The target is a TPM domain-containing protein from a bacterium.
Target sequence: MLRLIKHFFSGKWRIRSLFPEASMLAIRDRIASSEKKHRGEIVFAVEPSLDPREIIAGKTPREKAVEAFSNLRVWDTEENNGVLIYLLLADNDIEILADRGVHRAAGPEFFERICREIEEAYRKGDFLNGTLSGIDSVSQKLEELYPRDGRVDRNELPDRPAVL
Starting binder sequence: MSGEDRERRRRIAAILEVLSEPLLRIRGSLAEALRRVDREMEEEGGGEMYEELREVKEIILRALIPLHARMFETEEEIAKQ

Predicted structure:
């Protein structure tokens, strides 16, 4: 019941409020800037809420993140080095899904720590800087694992945040 | 967790590890198909052909969801070892 209520009142208007146009552009620019330094791809996606059937079925934020990873084609990279940062706004839940190349190299606790840091910033109302910090942390790991060597990467995913 | 359960999980993880490369190749083939579909949809811009291509694209992307769910679960299981 409480989850149904939270999701009912979490519409796309909340995204516009917490991530105004200026913030969306800043996030896009940070992702684009980071991708000049590494060969990976970073996607940020925000979903305001789940529909009632999903909530009644007990669908988790992680399950929705897997759907987003698949549908947003985060898997579609030459080196299997895409990373999704997914926000389910109604639950204030961050999930980070890294493709196998990145996941194995970074280890399981690395991304869990970043999730907790972003979520803590969000609880304080700091949505923009929390997101940018998370992107920077992921970017630093991708720079270590997949440094840009001056060649042009033709397997780019869109840098604009996806609103689901 | 018993010793037999731990051994079974190890064997399953080893089998899934061997299958990882073929699964990634399947994704690569689907990626090429999806890029072809995207180009054709862009050229069409709309209409009956566009909608048929969009439906094919949605079917492919939806099929990848359970594959990715299993892959992430397997990676988590391997990391516990």
């Amino acid at each position: 019941m409480l989850r149904l209520i939270k999701h009912f009142f979490s519409g796309k208007w909340r995204i516009r409020s917490l991530f105004p146009e200026a913030s969306m552009l800043a996030i896009r620019d940070r992702i684009a800037s980071s991708e000049k330094k590494h060969r990976g791809e970073i996607v940020f996606a925000v979903e305001p809420s789940l529909d009632p059937r999903e909530i009644i079925a007990g669908k988790t934020p992680r399950e929705k993140a897997v759907e987003a990873f698949s549908n947003l084609r985060v898997w579609d990279t030459e080196e299997n080095n895409g990373v999704l940062i997914y926000l389910l706004l109604a639950d204030n839940d961050i999930e980070i899904l890294a493709d196998r190349g990145v996941h194995r190299a970074a280890g399981p606790e690395f991304f869990e720590r970043i999730c907790r840091e972003i979520e803590e910033a969000y609880r304080k109302g700091d949505f923009l800087n929390g997101t940018l910090s998370g992107i920077d942390s992921v970017s630093q790991k991708l720079e270590e694992l997949y440094p840009r060597d001056g060649r042009v990467d033709r397997n780019e995913l869109p840098d604009r945040p996806a609103v689901l | 967790m018993s010793g037999e359960d731990r051994e079974r999980r190890r064997r399953i993880a080893a089998i899934l590890e061997v299958l990882s490369e073929p699964l990634l190749r399947i994704r690569g083939s689907l990626a090429e198909a999806l890029r072809r579909v995207d180009r054709e949809m862009e050229e069409e811009g709309g209409g009956e052909m566009y909608e048929e291509l969009r439906e094919v694209k949605e079917i492919i992307l939806r099929a990848l969801i359970p594959l990715h769910a299993r892959m992430f679960e397997t990676e988590e299981e391997i990391a516990k070892q």
Every structure here is modelled and every binding outcome is computed from such models, so each one is a prediction and not a measurement.

Q: Is the Ser20Pro/His68Ser mutant an improvement over the running best, for now the starting design, for binding the target?

A: No, it's a predicted step backward, and the running best stays. On binder helix 1, Ser20 hydrogen-bonds to the target's Arg100, while Pro20 only rests against it. On helix 2, His68 lies against the target's Phe69, Ser70 and Trp75 and hydrogen-bonds to Ser70; Ser68 keeps just the hydrogen bond. Binder contacts from Glu17 and Met71 to Arg100, and from Ala79 to Pro108, also vanish. The smaller Ser68 probably covers too little aromatic surface.

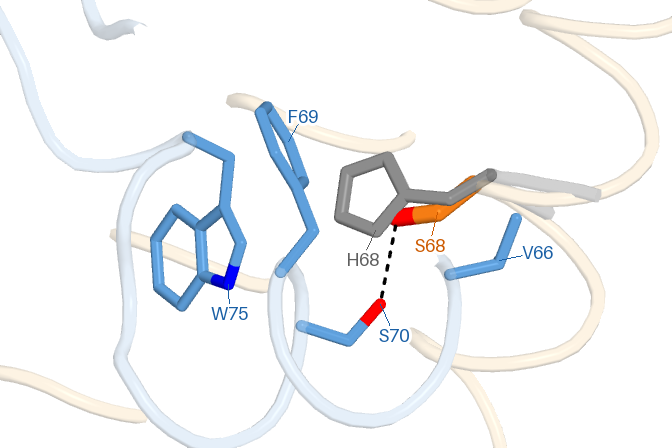
Close-up of binder His68Ser, with the old side chain gray, the new one orange and the target's Val66, Phe69, Ser70 and Trp75 blue. Here and below, any dashes link polar atoms that lie close in one sampled model; a bond that most other predictions lack is treated as absent in the text.

Q: Does the His68Tyr/Glu76Leu mutant enhance binding of the binder to the target?

A: No, it is predicted to reduce binding by a large margin, so it is dropped. Both positions are on helix 2. His68 has the contacts just described, and Glu76 forms a salt bridge with the target's Arg62. The model places neither new side chain reliably, so their contacts can't be read. Leu76 has no charge to offer Arg62, which may be part of the loss.

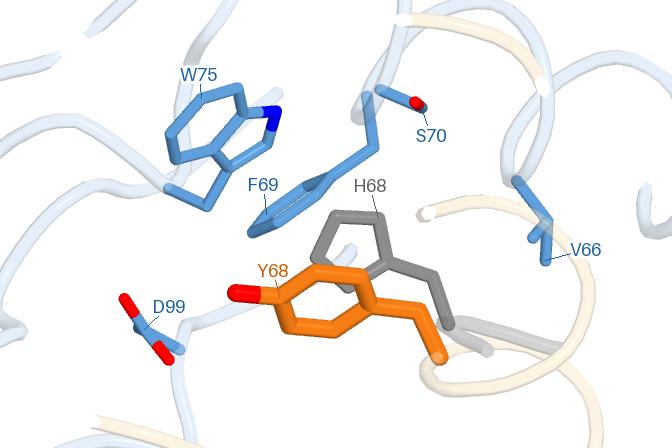
Close-up of binder His68Tyr with the target's Val66, Phe69, Ser70, Trp75 and Asp99.

Q: Might the Leu61Ala/Ile78Val mutant be expected to bind the target more poorly?

A: Yes, poorer binding is expected, and the running best is unchanged. On helix 2, Leu61 lies against the target's Arg73, whereas Ala61 only grazes Asn71. Further along, Ile78 just brushes Arg104, and Val78 makes no steady contact. Both replacements are smaller, so a likely reason is that they cover less of the target.

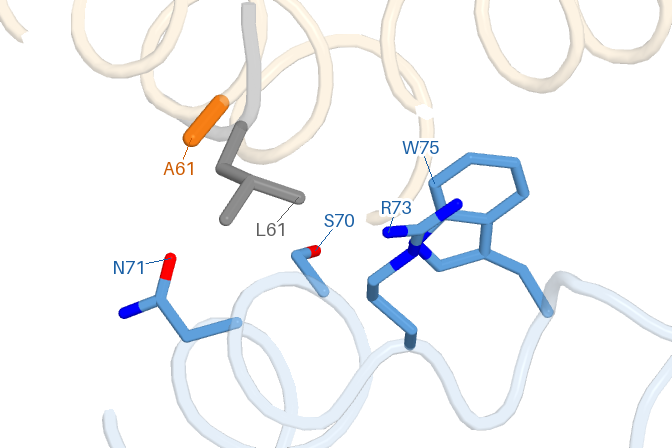
Close-up of binder Leu61Ala with the target's Ser70, Asn71, Arg73 and Trp75.

Q: Is the Glu17Leu/Phe72Lys mutant an improvement over the running best for binding the target?

A: No, it's a large step backward by prediction, and it is not kept. Glu17, on helix 1, forms salt bridges with the target's Arg100 and Arg104. Phe72, on helix 2, nestles against Val66, Phe69 and Leu97. The mutant's own pose is too uncertain to show what replaces these contacts. Leu17 lacks the acid's charge and Lys72 brings charge to a greasy patch, so either could plausibly hurt.

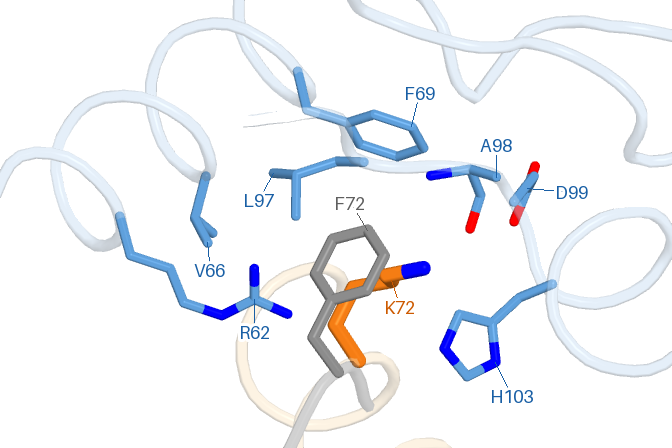
Close-up of binder Phe72Lys, laid onto the earlier design's pose, with the target's Arg62, Val66, Phe69, Leu97, Ala98, Asp99 and His103.

Q: Does the Arg27Glu/Ile65Leu mutant enhance binding of the binder to the target?

A: No, it is predicted to reduce binding, and the running best stands. On helix 1, Arg27 covers the target's Trp75, hydrogen-bonds to Asn80 and forms a salt bridge with Asp99. Glu27 still covers Trp75 but pairs with Arg100 instead, while Glu17, Ser20 and Glu75 of the binder all lose their contacts with that arginine. On helix 2, Leu65 touches Val66 as well as Glu67, the only residue Ile65 lies against. Reversing the charge opposite Asp99 is the likeliest problem.

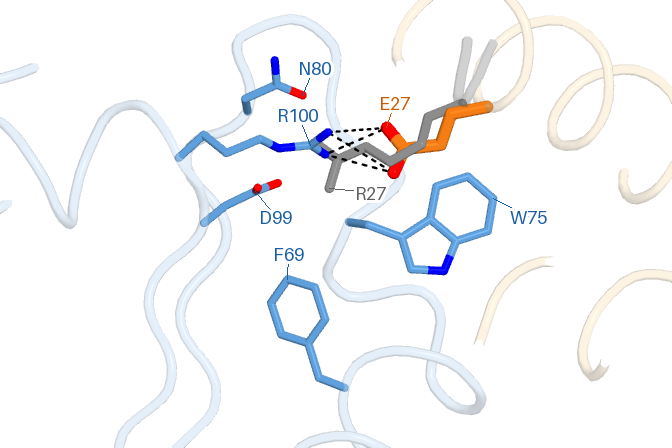
Close-up of binder Arg27Glu with the target's Phe69, Trp75, Asn80, Asp99 and Arg100.

Q: Might the Glu21Asp/His68Asn mutant be expected to bind the target more poorly?

A: No; it should bind better, by prediction, and both replacements are carried forward. On helix 1, Glu21 has no steady contact, but Asp21 forms a salt bridge with the target's Arg100. On helix 2, Asn68 keeps Phe69 and the hydrogen bond to Ser70 but gives up Trp75. Binder Ser20 gains a hydrogen bond to Arg104 and Ile65 gains Ser70, while Glu17 loses Arg100, Leu34 loses Arg73 and Arg35 loses Asp76. With contacts traded both ways, the model doesn't show which replacement helps.

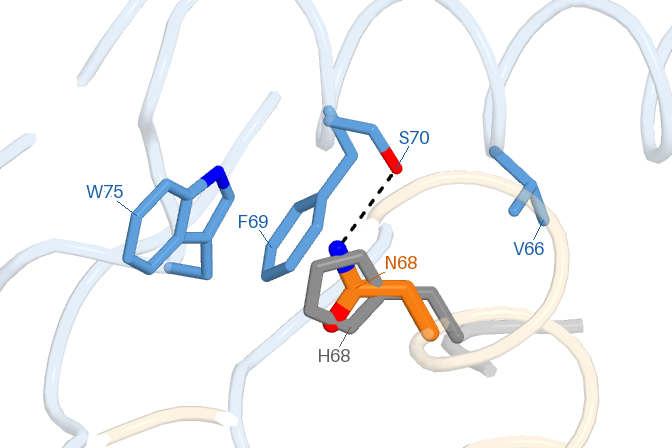
Close-up of binder His68Asn with the target's Val66, Phe69, Ser70 and Trp75.

Q: Is the Leu61Phe/Ile78Gln mutant an improvement over the running best for binding the target?

A: No, it's a large predicted step backward, and it is set aside. In the new running best, Leu61 has no steady contact; Phe61 lies against the target's Ser70, Asn71 and Arg73. Gln78 hydrogen-bonds to Arg104, which Ile78 merely brushes. Binder Arg35 and Glu75 also gain salt bridges, with Asp76 and Arg100, and only Ser20's hydrogen bond to Arg104 is lost. The contacts don't explain so poor a result.

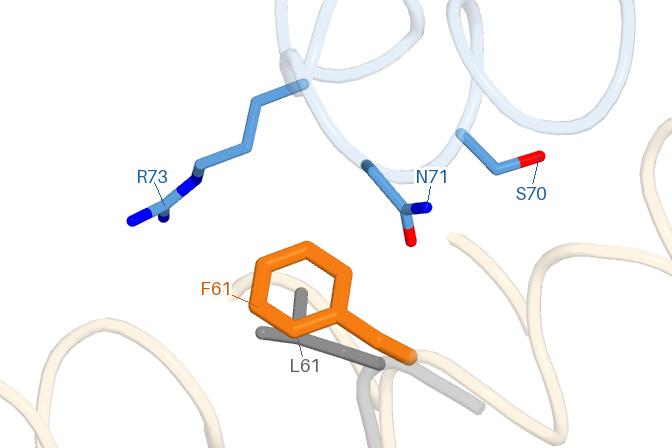
Close-up of binder Leu61Phe with the target's Ser70, Asn71 and Arg73.

Q: Does the Asp21Glu/Asp38Trp mutant enhance binding of the binder to the target?

A: No, it is predicted to reduce binding, so the running best stays. On helix 1, Glu21 keeps the salt bridge that Asp21 makes with the target's Arg100. Near the end of that helix, Asp38 forms a salt bridge with Arg73, and Trp38 only lies against it. Binder Arg35 and Glu75 pick up contacts elsewhere, evidently without making up the difference. The likely cost is the lost negative charge beside Arg73.

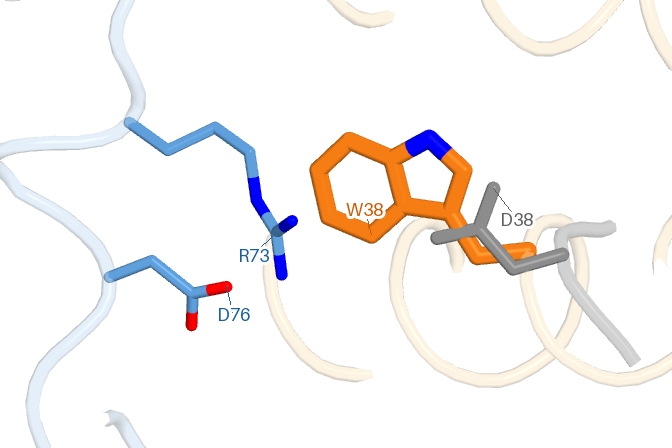
Close-up of binder Asp38Trp with the target's Arg73 and Asp76.

Q: Might the Ser20Trp/Ala31Leu mutant be expected to bind the target more poorly?

A: Yes, far poorer binding is expected, and neither replacement is kept. Both sit on helix 1, where Ser20 hydrogen-bonds to the target's Arg100 and Arg104 and Ala31 lies against Trp75. The model can't settle how the mutant docks. Both new side chains are much larger, so crowding is a reasonable suspicion.

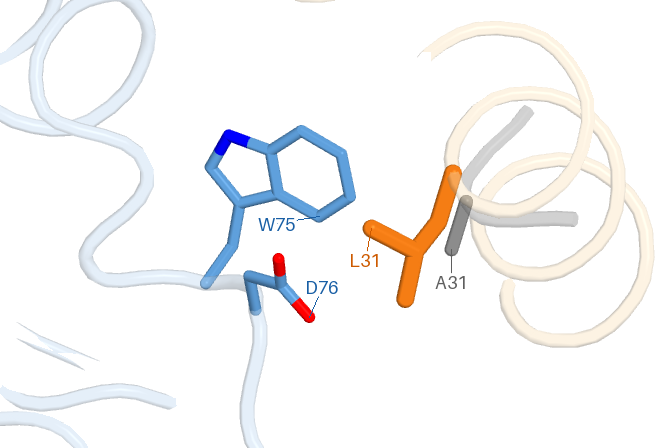
Close-up of binder Ala31Leu with the target's Trp75 and Asp76.

Q: Is the Ala31Ser/Glu76Lys mutant an improvement over the running best for binding the target?

A: No, it's predicted to be on par, and the running best is retained. Ser31 still covers the target's Trp75 and adds a hydrogen bond to Asp76. Lys76 loses Glu76's salt bridge with Arg62, as expected when two positive charges face each other. Binder Arg27 gains a hydrogen bond to Trp75's backbone, and Met71 gains contact with Arg100. These gains may offset the lost salt bridge.

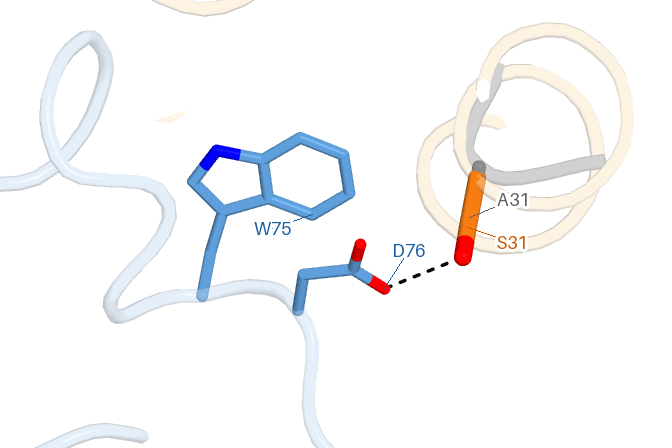
Close-up of binder Ala31Ser with the target's Trp75 and Asp76.

Q: Does the Asp38Glu/Leu61Gln mutant enhance binding of the binder to the target?

A: Yes, it is predicted to enhance binding, and both replacements join the running best. Glu38 keeps the salt bridge with the target's Arg73, and Gln61, like Leu61 before it, makes no steady contact. Binder Leu34 regains its place against Arg73. Preserving the negative charge at position 38 fits the result, but the two replacements can't be separated.

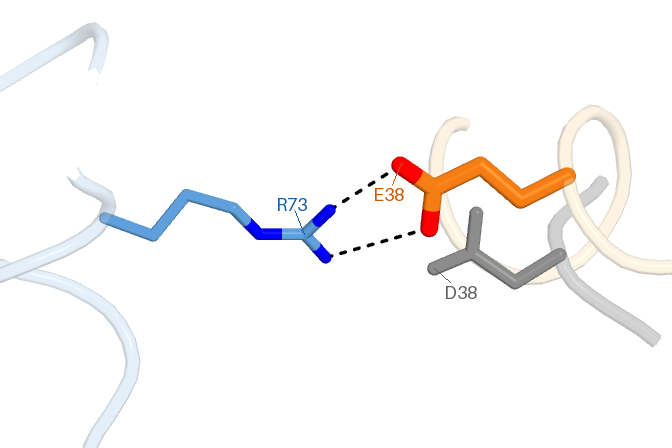
Close-up of binder Asp38Glu with the target's Arg73.

Q: Might the Asp21Gln/Glu76Asn mutant be expected to bind the target more poorly?

A: No; binding should be similar, and the running best stays as it is. Gln21 only grazes the target's Arg100, where Asp21 has a salt bridge. Asn76 gives up Arg62 but hydrogen-bonds to His103. Binder Glu75 gains a salt bridge with Arg100 as Ser20 loses its hydrogen bond to Arg104. New polar contacts may roughly balance the lost charge pairs.

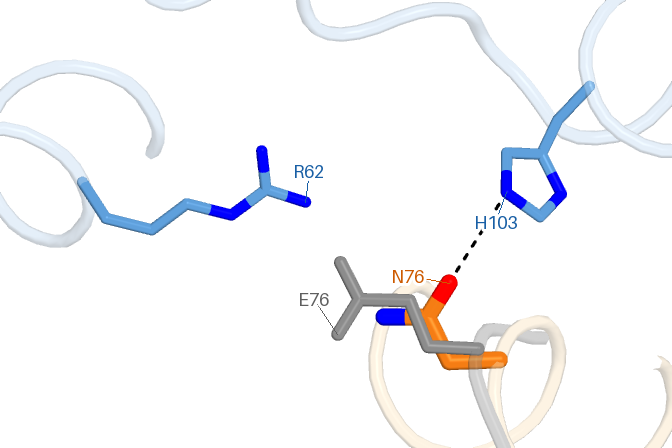
Close-up of binder Glu76Asn with the target's Arg62 and His103.

Q: Is the Arg27Leu/Glu76Ala mutant an improvement over the running best for binding the target?

A: No, it's a large step backward by prediction, and it is rejected. Leu27 merely grazes the target's Trp75 and loses both Asn80 and Asp99. Ala76 makes no steady contact, so the salt bridge with Arg62 goes too. Binder Arg35 also ends up near the like-charged Arg154. Uncharged side chains can't replace either salt bridge, which probably accounts for much of the drop.

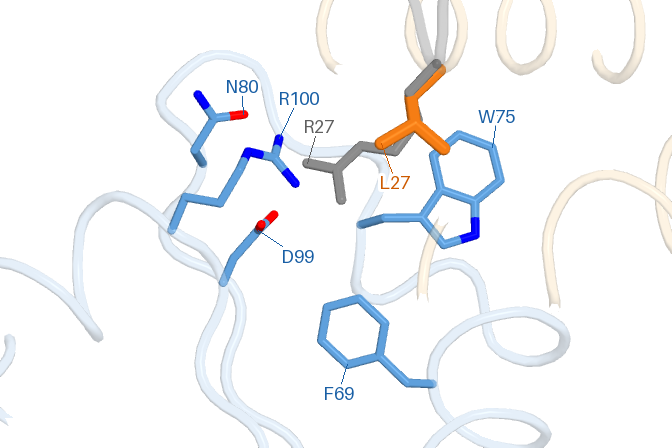
Close-up of binder Arg27Leu with the target's Phe69, Trp75, Asn80, Asp99 and Arg100.

Q: Does the Glu17Tyr/Arg27Lys mutant enhance binding of the binder to the target?

A: No, it is predicted to reduce binding greatly, and the running best stands. Lys27 still covers the target's Trp75 but makes neither the hydrogen bond to Asn80 nor the salt bridge with Asp99. Tyr17 lies against Arg104 instead of pairing with its charge. Binder Ser20 loses both arginines, though Glu75 gains a salt bridge with Arg100. Fewer polar and charged contacts are the likely reason.

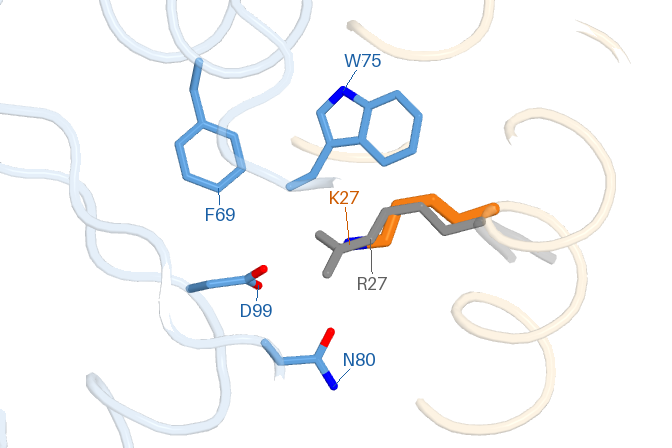
Close-up of binder Arg27Lys with the target's Phe69, Trp75, Asn80 and Asp99.

Q: Might the Ile15Val/Pro22Arg mutant be expected to bind the target more poorly?

A: No; it should bind better, by prediction, and both replacements are carried forward. Both positions are on helix 1, and neither the old nor the new side chains make steady contact with the target. The one change at the interface is a loss, as binder Leu24 no longer rests against Arg100. The contacts therefore don't explain the gain.

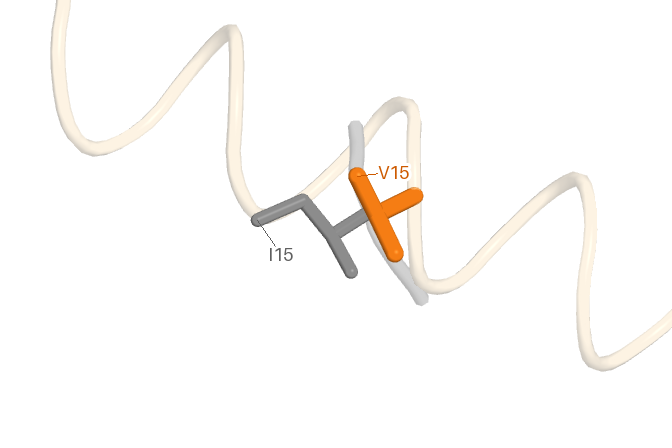
Close-up of binder Ile15Val, with no target residue near enough to be drawn.

Q: Is the Ile65Ser/Glu75Gln mutant an improvement over the running best for binding the target?

A: No, it's a predicted step backward, and the running best is kept. On helix 2, Ile65 lies against the target's Glu67 and Ser70, while Ser65 only grazes them and Val66. Glu75 forms a salt bridge with Arg104 and covers Arg100; Gln75 shifts to His103. Binder Leu24 regains Arg100, but Ser20 loses Arg104. The likely costs are Ile65's greasy bulk and Glu75's charge.

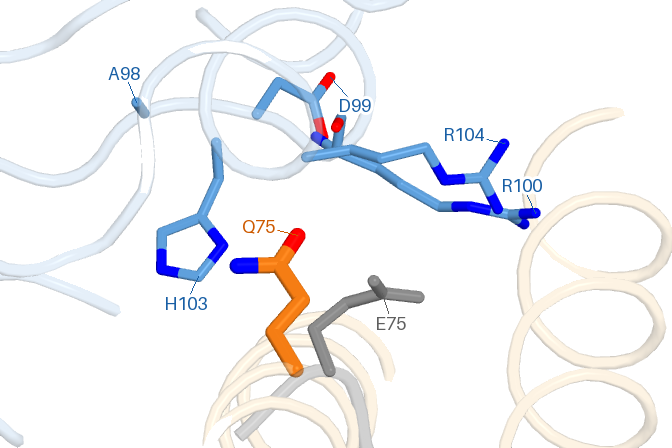
Close-up of binder Glu75Gln with the target's Ala98, Asp99, Arg100, His103 and Arg104.

Q: Which design comes out best overall?

A: The Ile15Val/Pro22Arg mutant, which also carries Glu21Asp, His68Asn, Asp38Glu and Leu61Gln. It is predicted to bind far better than the starting design.
Final binder sequence: MSGEDRERRRRIAAVLEVLSDRLLRIRGSLAEALRRVEREMEEEGGGEMYEELREVKEIIQRALIPLNARMFETEEEIAKQ

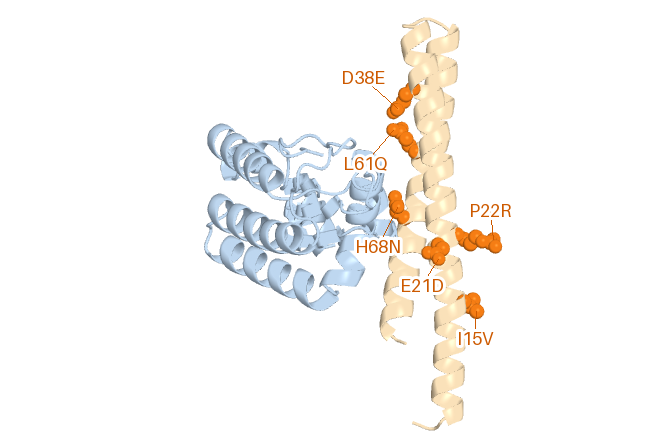
The whole final complex, target pale blue and binder pale orange, with side chains that differ from the start shown as orange spheres.

Q: What does this target want from a binder?

A: The predictions favor matching its charges while covering its greasy and aromatic patches. Position 27 wants arginine, which reaches Trp75, Asn80 and Asp99 together; glutamate, leucine and lysine all appear in weaker mutants. Acids suit positions 17 and 75, facing Arg100 and Arg104, and position 38, facing Arg73. At 76, glutamate pairs with Arg62, yet mutants with lysine or asparagine hold level, while those with leucine or alanine fall far behind. Asp21 pairs with Arg100, but a mutant with glutamine there is on par, so that charge may not be essential.

Size matters too. Small side chains seem best at 20 and 31, where serine and alanine sit close to the target; avoid proline or tryptophan at 20 and leucine at 31. Phenylalanine at 72 and isoleucine at 65 suit the nonpolar side of the site, and asparagine at 68 keeps both Phe69 and Ser70. Position 61 is less clear: glutamine is in the best design without touching the target, and a bulkier phenylalanine that does touch it is in a much weaker one. More contact is no guarantee of a better prediction. Since every mutant pairs two replacements, each of these single-position lessons remains tentative.